# Side-chain swaps in a minibinder against a Legionella hemerythrin-like protein

The target was a hemerythrin-like domain-containing protein from Legionella.

Target sequence: MKRESHLFAGHKFFEEAGSQILIRLAKVDFRDTKETESLYKQIEDYLITLEHHARWEEEFIFNKFFTQNEVLSFFGEHTELENKGKEILADIKALLHLAPQSKICKGKQIYLEFRKFYASNLVHFYEEETHFLSLLQARATDDEIRAIDKPIYQNMSSIDLVEMIKHLFPPLNISEKKTILDDLKCYNGTNFNAALSEIRMMFTSKEAVEVFGVSAP

Starting binder sequence: SIRAFLREFLRFLEKPGAITRKTLRFLRKLLKKVEDDDDDDEDAIILFLMLFFRGIIYYRRRYIDDDDRR

Here is the predicted structure of the unmutated complex.
């Protein structure tokens, strides 16, 4: 029996957001102080959100299901990536104080550093979704893995559900969307049903057949 | 510490327009419960995920979503 899991579906947000940052870094004129400061803020917000994701993984997945030695490399990768992120922010801040010609050269360095950081983070996500997930599935039931998200789903209002679906589903495939919606219905049927008409409007007719079925949600 | 990180992340979300007043009050109350009860893992899980979802929603509205982006 195939043990499909969407535990790490949230990585797709960081993939979308990071690719947008990379494209913006590739195009920006680093001599434009206003645009460079705006980009600094976007990268800062991205890195803070990524750090939060790492802390959640460490506290509620790594520490819950594994000994420290078993996950030492994954903790280490979080620290290394976070330090690289801080270095990139510091480099952008230092760039703001350079003469205009020096901003061009430093800007290229920052773009390449972020590109390398982003590639490293994608490889880290790959390791979590392949090797780490296999280790987790060897020691945890599908119900135990599914239960990681249960407390939050149980405590979401109907407005929370609508906002989560509106903003978190766009980078997901249909199988991921269906699994998460099934969990929301299972753990919070009352608020899911209260929001169902609004939720349905966020899907195409083709998607709705797969997710809700022709005969019922 | 984890609790210090959560407090700092909630402060990040206190920026104007990031979350509603009602949501902010709920998250502050939940943070206080987590800080006061070291062994309440369920409330900590809820807080982590609520903060994460709110952070993603804020980020998408500001930087990604065309209909919400300024």
């Amino acid at each position: 029996m195939k043990r499909e899991s969407h535990l790490f579906a949230g990585h797709k947000f960081f993939e979308e957001a990071g690719s947008q940052i990379l494209i913006r870094l590739a195009k920006v004129d680093f001599r434009d102080t206003k645009e460079t400061e705006s980009l600094y803020k976007q990268i800062e917000d991205y890195l803070i959100t990524l750090e939060h994701h790492a802390r959640w993984e460490e506290e509620f997945i790594f520490n819950k299901f594994f000994t420290q030695n078993e996950v030492l490399s994954f903790f280490g990768e979080h620290t290394e990536l976070e330090n690289k992120g801080k270095e990139i922010l510091a480099d952008i801040k230092a760039l703001l104080h350079l003469a205009p010609q020096s901003k061009i050269c430093k800007g290229k360095q920052i773009y390449l550093e972020f590109r390398k950081f982003y590639a490293s983070n994608l490889v880290h996500f790959y390791e979590e979704e392949t090797h780490f997930l296999s280790l987790l599935q060897a020691r945890a039931t599908d119900d135990e893995i599914r239960a990681i998200d249960k407390p939050i789903y149980q405590n979401m209002s109907s407005i929370d559900l609508v906002e989560m679906i509106k903003h978190l589903f766009p980078p997901l495939n249909i199988s991921e969307k269906k699994t998460i919606l099934d969990d929301l219905k299972c753990y919070n049927g009352t608020n899911f049903n209260a929001a169902l008409s609004e939720i349905r409007m966020m899907f195409t007719s083709k998607e709705a057949v797969e997710v809700f079925g022709v005969s019922a949600p | 510490s984890i609790r210090a990180f959560l407090r700092e992340f909630l402060r990040f979300l206190e920026k104007p327009g990031a979350i509603t007043r009602k949501t902010l009050r709920f998250l502050r109350k939940l943070l206080k419960k987590v800080e006061d009860d070291d062994d309440d893992d369920e409330d900590a899980i809820i807080l982590f995920l609520m903060l994460f979802f709110r952070g993603i929603i804020y980020y998408r509205r500001r930087y990604i979503d065309d209909d919400d982006r300024r």

All structures and binding outcomes described here came from computation, and none was measured experimentally.

## Design 1: Phe9Asn

Phe9Asn, in the binder's first helix, ranked worse than the starting sequence, which remained the reference (the best design so far). The phenylalanine had rested against target Ile48 and His52. Asparagine stayed against His52 and hydrogen-bonded to it, but no longer reached Ile48. Elsewhere, binder Glu42 lost contact with target Pro151. The new polar bond apparently did not make up for the nonpolar surface of the ring.

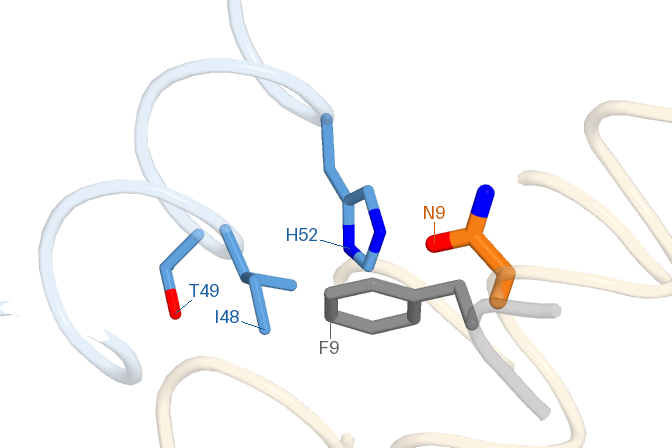
Binder swap Phe9Asn, with the old side chain in gray, the new one in orange, and target Ile48, Thr49 and His52 in blue. These views use one predicted model apiece and draw its polar contacts as dashes; a bond that most other predictions lack is treated as absent in the text.

## Design 2: Tyr58Phe

With Tyr58Phe in its third helix, the binder was predicted to bind more weakly, and the swap was dropped. Either ring only grazed target Asp45, so the contacts did not explain the cost of removing the hydroxyl.

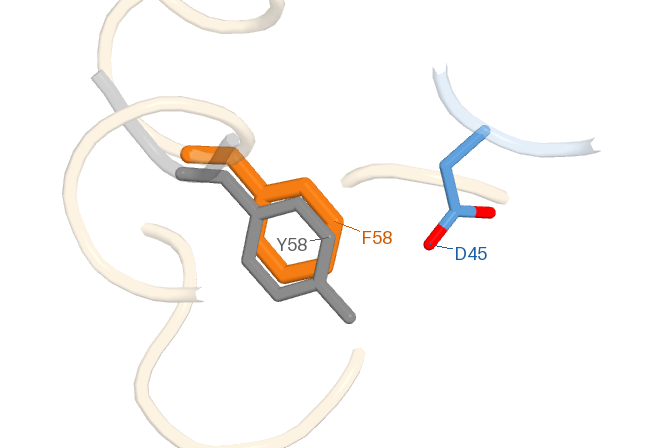
Binder swap Tyr58Phe beside target Asp45.

## Design 3: Leu49Ser

The third-helix swap Leu49Ser was predicted to be beneficial, and this design became the reference. Leucine had touched target Trp56 and Ile152, whereas serine touched only Ile152. Giving up a hydrophobic contact is usually costly, and no new interaction accounted for the gain. One possibility was that a small side chain fitted this part of the interface more comfortably.

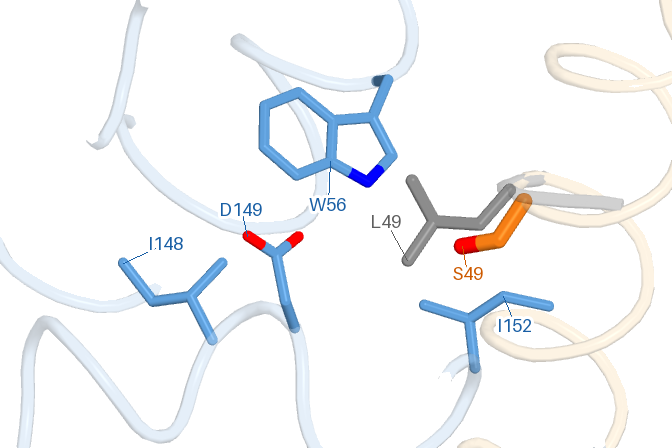
Binder swap Leu49Ser among target Trp56, Ile148, Asp149 and Ile152.

## Design 4: Arg60Val

Arg60Val, farther along the third helix, was computed to be unfavorable and was not kept. The arginine had lain against target Phe13, His167 and Pro170, formed a salt bridge with Glu16 and hydrogen-bonded to the His167 backbone. Valine retained only the packing with Phe13 and His167, and several contacts shifted elsewhere. Arginine probably suited the site because it combines a long aliphatic stem with a charged, hydrogen-bonding tip, both of which valine lacks.

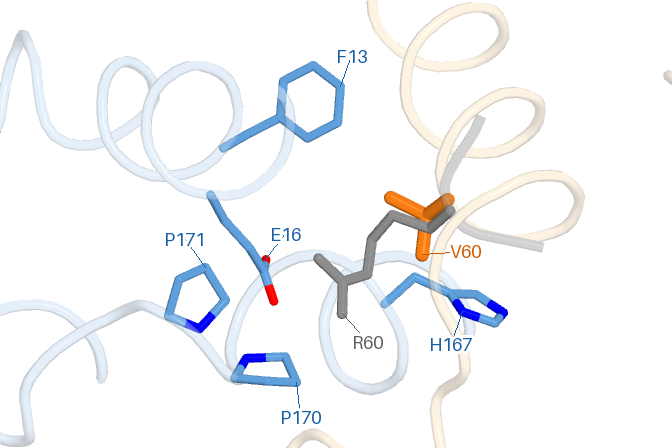
Binder swap Arg60Val with target Phe13, Glu16, His167, Pro170 and Pro171.

## Design 5: Phe12Tyr

The design carrying Phe12Tyr in the first helix was expected to be a stronger binder and replaced the reference. Tyrosine preserved the ring's contacts with target Asp45 and Ile48 and added a hydrogen bond to Asp45. Elsewhere, the backbone of binder Tyr63 gained a hydrogen bond to target Gln20, while binder Ile2 lost contact with target Arg55. The benefit plausibly came from offering the carboxylate a donor without sacrificing aromatic packing.

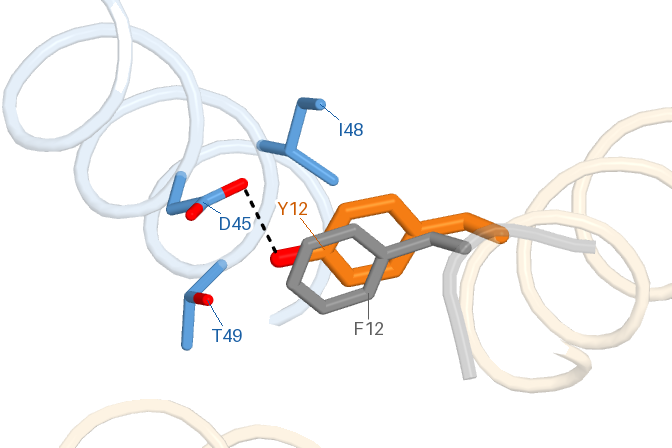
Binder swap Phe12Tyr near target Asp45, Ile48 and Thr49.

## Design 6: Pro16Asn and Asp41Glu

Pro16Asn in the first helix and Asp41Glu in the third together ranked better, and both joined Leu49Ser and Phe12Tyr in the reference. Binder Pro16 had made no lasting contact with the target, but asparagine hydrogen-bonded to target Lys41. Binder Asp41 had only brushed target Phe60 and Lys64, whereas glutamate, longer by a methylene group, formed a salt bridge with Lys64.

Other charged residues rearranged. Binder Lys15 lost its salt bridge with target Asp45 and its closeness to the similarly charged target Lys41, while binder Arg62, also positive, came to lie against that lysine. Either new polar bond could have helped, but neither swap was tested alone.

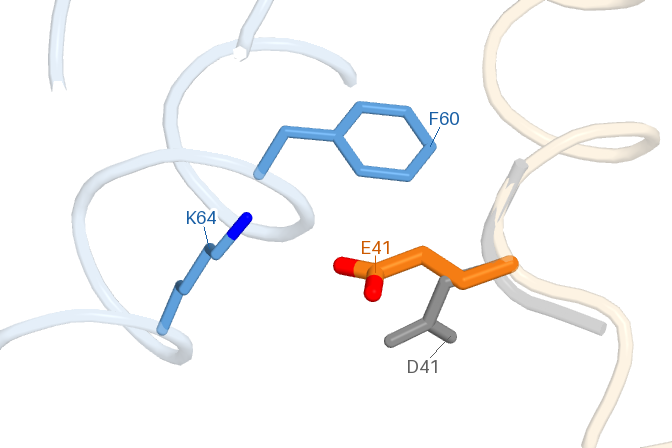
Binder swap Asp41Glu with target Phe60 and Lys64.

## Design 7: Arg54Ser

Arg54Ser, midway along the third helix, was predicted to be neutral, leaving the reference unchanged. Arginine had formed salt bridges with target Asp160 and Glu163, and serine made no persistent target contact. Binder Glu41 additionally settled against target Phe60. The salt bridges seemed to contribute little on balance, as can happen when water competes for charged groups.

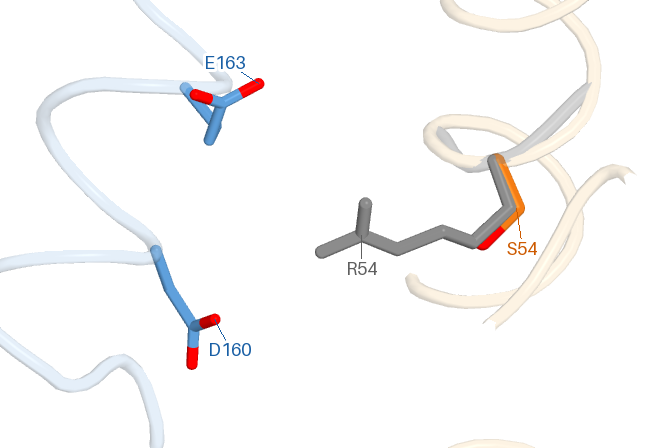
Binder swap Arg54Ser alongside target Asp160 and Glu163.

## Design 8: Gly55Leu and Asp68Arg

Combining Gly55Leu in the third helix with Asp68Arg in the terminal loop gave a design expected to be a weaker binder, and neither swap was retained. Glycine had scarcely met target Thr49, while leucine pressed against Thr49 and His52. Binder position 68 had no stable target contact with either side chain.

Around target Asp45, binder Tyr58 gained packing and a hydrogen bond, whereas binder Tyr12 lost its packing there and gained a hydrogen bond to target Lys41. Binder Ile2 also parted from target Arg55. The leucine's bulk may have disturbed its neighbors, although an effect of the charge reversal in the loop could not be excluded.

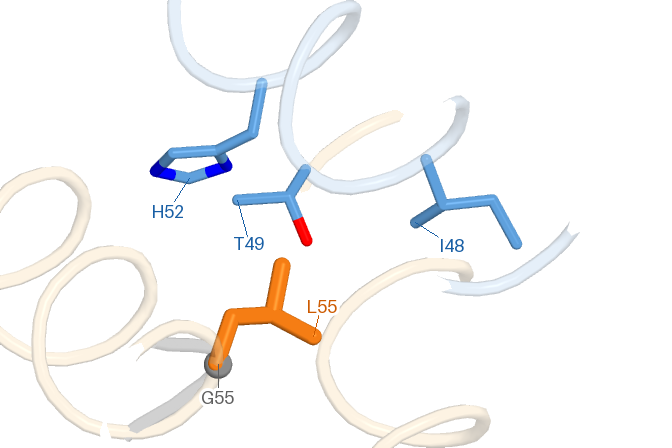
Binder swap Gly55Leu with target Ile48, Thr49 and His52.

## Design 9: Arg54Glu

The charge reversal Arg54Glu ranked about level with the reference and was not adopted. The salt bridges to target Asp160 and Glu163 disappeared, and glutamate found no steady partner on the target. Separately, binder Arg62 no longer held its charge close to target Lys41. Since serine had also been tolerated, binder position 54 appeared largely indifferent to charge despite the acidic residues nearby.

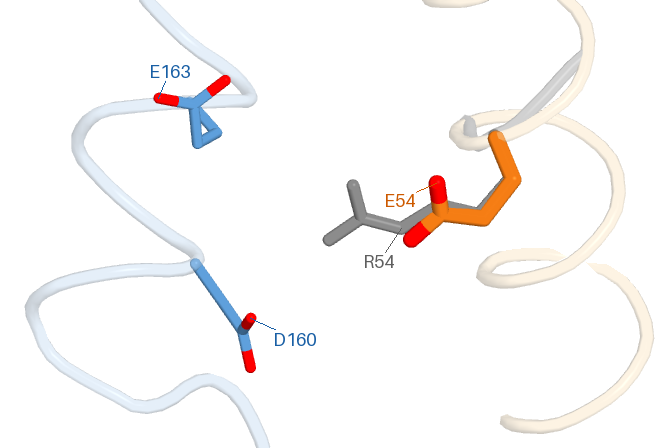
Binder swap Arg54Glu alongside target Asp160 and Glu163.

## Design 10: Lys29Arg and Ile57Arg

Predicted binding was essentially unchanged by Lys29Arg in the second helix together with Ile57Arg in the third, so the reference stood. Neither residue at binder position 29 engaged the target consistently. Binder Ile57 had leaned on target Glu163 and His167, and arginine kept the His167 contact while forming a salt bridge with Glu163.

Among other shifts, binder Arg54 lost its own bridge to Glu163, and binder Phe52 and Arg60 lost contact with target His53 and Phe13, respectively. The new ion pair may therefore have merely replaced an existing one.

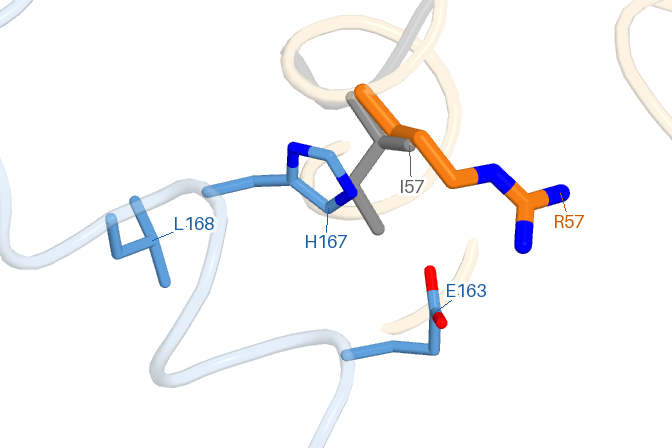
Binder swap Ile57Arg near target Glu163, His167 and Leu168.

## Design 11: Glu42Arg and Phe48Arg

The third-helix pair Glu42Arg and Phe48Arg was predicted to be deleterious and was discarded. At binder position 42, arginine preserved the contact with target Pro151 and added a hydrogen bond to Gln154. Binder Phe48 had nestled among target His52, Arg55, Trp56 and Phe60. Its replacement lost the packing with His52 and Trp56, though the backbone hydrogen bond to His52 survived. It gained a salt bridge with target Glu59 and a hydrogen bond to the Arg55 backbone, and binder Ser49 hydrogen-bonded to target Trp56.

The added polar bonds thus brought no net benefit. Removing a ring from a largely aromatic pocket was a likely cause, but the effects of the two swaps were not separated.

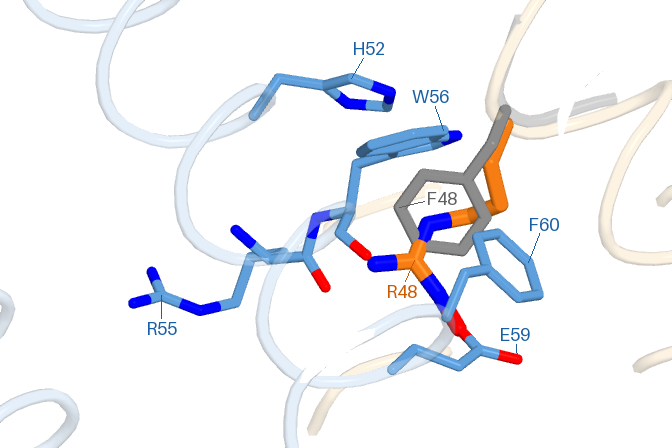
Binder swap Phe48Arg among target His52, Arg55, Trp56, Glu59 and Phe60.

## Design 12: Tyr12Ser

Tyr12Ser was computed to be unfavorable, and the reference kept its tyrosine. That first-helix residue had covered target Asp45 and Ile48 and hydrogen-bonded to Asp45, whereas serine made only glancing contact with Ile48. Binder Arg62 also withdrew from target Lys41. A hydroxyl alone seemed insufficient, presumably because the ring supplied both the reach and the packing surface.

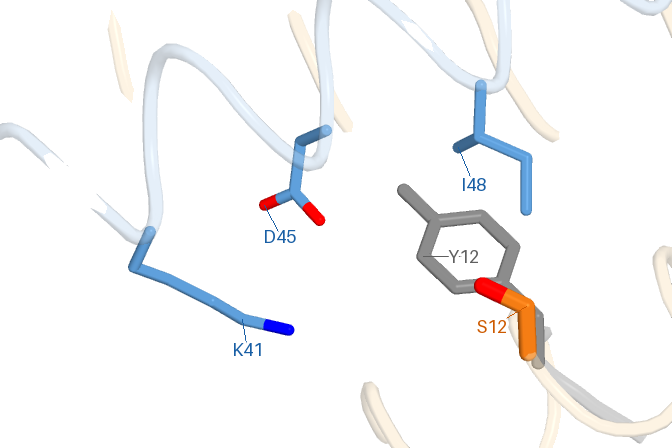
Binder swap Tyr12Ser with target Lys41, Asp45 and Ile48.

## Design 13: Ala44Glu

Ala44Glu, early in the third helix, ranked about the same as the reference and was not carried forward. Both side chains contacted target Phe60, but glutamate also brought a negative charge close to target Glu59. Any repulsion was apparently small or offset, and the longer side chain found no favorable new partner.

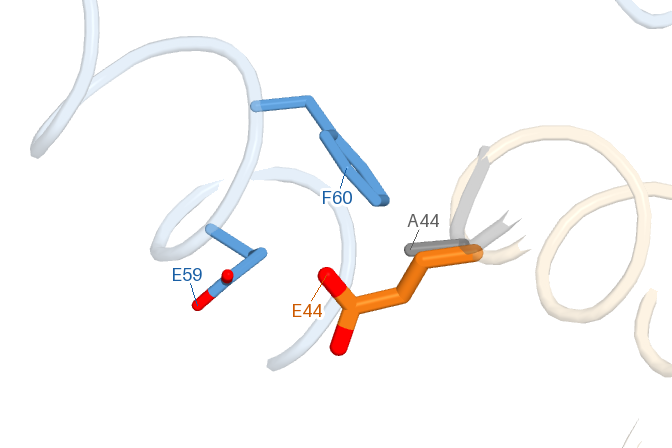
Binder swap Ala44Glu beside target Glu59 and Phe60.

## Design 14: Tyr12Phe and Ser49Gly

Together, Tyr12Phe and Ser49Gly were predicted to be neutral, and the reference was retained. Phenylalanine still lay against target Asp45 and Ile48 but lacked the hydrogen bond, and glycine only skimmed target Ile152, which serine had contacted. Nearby, binder Ile45 gained contact with Ile152 as binder Ile46 and Phe53 lost it.

Because tyrosine had outranked phenylalanine as a single swap, glycine may have compensated for the reversion, consistent with a preference for small residues at binder position 49. Alternatively, the hydrogen bond may have mattered less in this background.

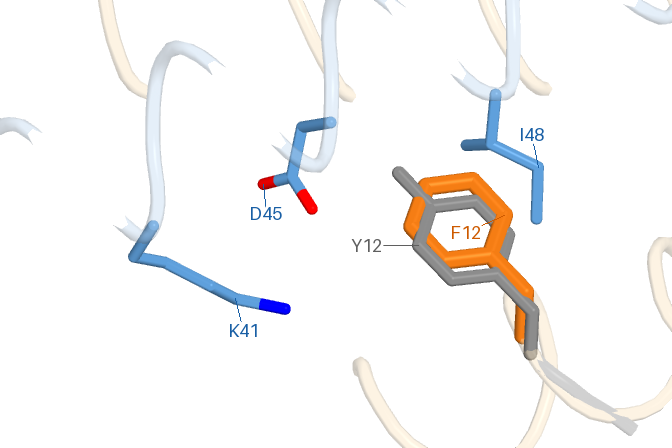
Binder swap Tyr12Phe with target Lys41, Asp45 and Ile48.

## Design 15: Tyr12Trp and Asp66Pro

A design with Tyr12Trp and the loop swap Asp66Pro was expected to bind about as tightly as the reference and did not replace it. Like tyrosine, tryptophan contacted target Asp45 and Ile48 and hydrogen-bonded to Asp45. It also reached target Thr49, which binder Phe52 ceased to touch, and binder Tyr58 gained a hydrogen bond to Asp45. Binder position 66 had no sustained target contact before or after. The result suggested that another aromatic donor could serve at position 12, although tryptophan was not tested alone.

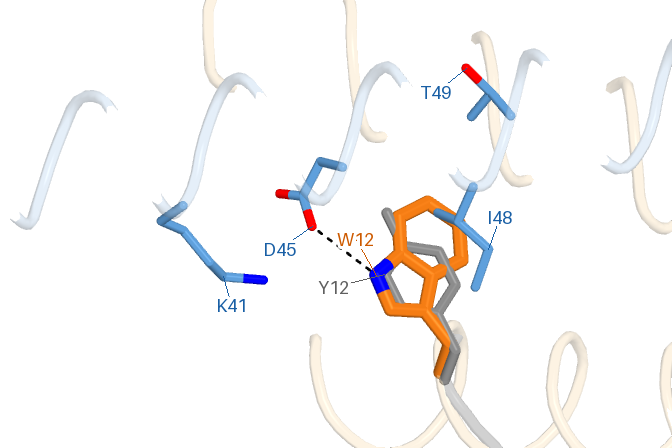
Binder swap Tyr12Trp with target Lys41, Asp45, Ile48 and Thr49.

## Final design and predicted preferences of the target

Design 6 was the best overall, carrying Phe12Tyr, Pro16Asn, Asp41Glu and Leu49Ser. It ranked far better than the starting sequence, and its interface was predicted with confidence.

Final binder sequence: SIRAFLREFLRYLEKNGAITRKTLRFLRKLLKKVEDDDDDEEDAIILFSMLFFRGIIYYRRRYIDDDDRR

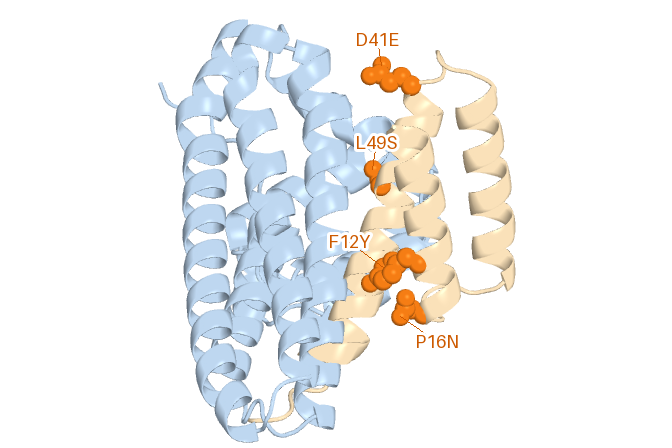
The final complex, with the target in pale blue, the binder in pale orange and the side chains that differed from the start as orange spheres.

The binder's third helix carried most of the modelled interface. Binder Phe48 and Phe52 lay against target His52 and neighboring aromatic residues, binder Phe53 met the hydrophobic patch of target Ile152, Met156, Met164 and Leu168, and binder Tyr59 and Tyr63 hydrogen-bonded to target Gln42 and Asp45, respectively. Of these, only Phe48 was varied, so the case for the others rested on contacts alone.

The predictions favored an aromatic residue at binder position 12, preferably one able to donate a hydrogen bond to target Asp45. They also favored a binder with phenylalanine at 9, a small residue at 49, tyrosine at 58 and arginine at 60. Binder Asn16 and Glu41, reaching target Lys41 and Lys64, were favored as a pair. Binder positions 44 and 54 tolerated the changes of charge tried, as did position 57 within a double swap.

The predictions argued against shortening the binder's side chains at 9, 12 or 60 and, with less certainty because the swaps were paired, against leucine at 55 or arginine at 48. Overall, they favored polar bonds added to intact aromatic packing over polar bonds gained at its expense.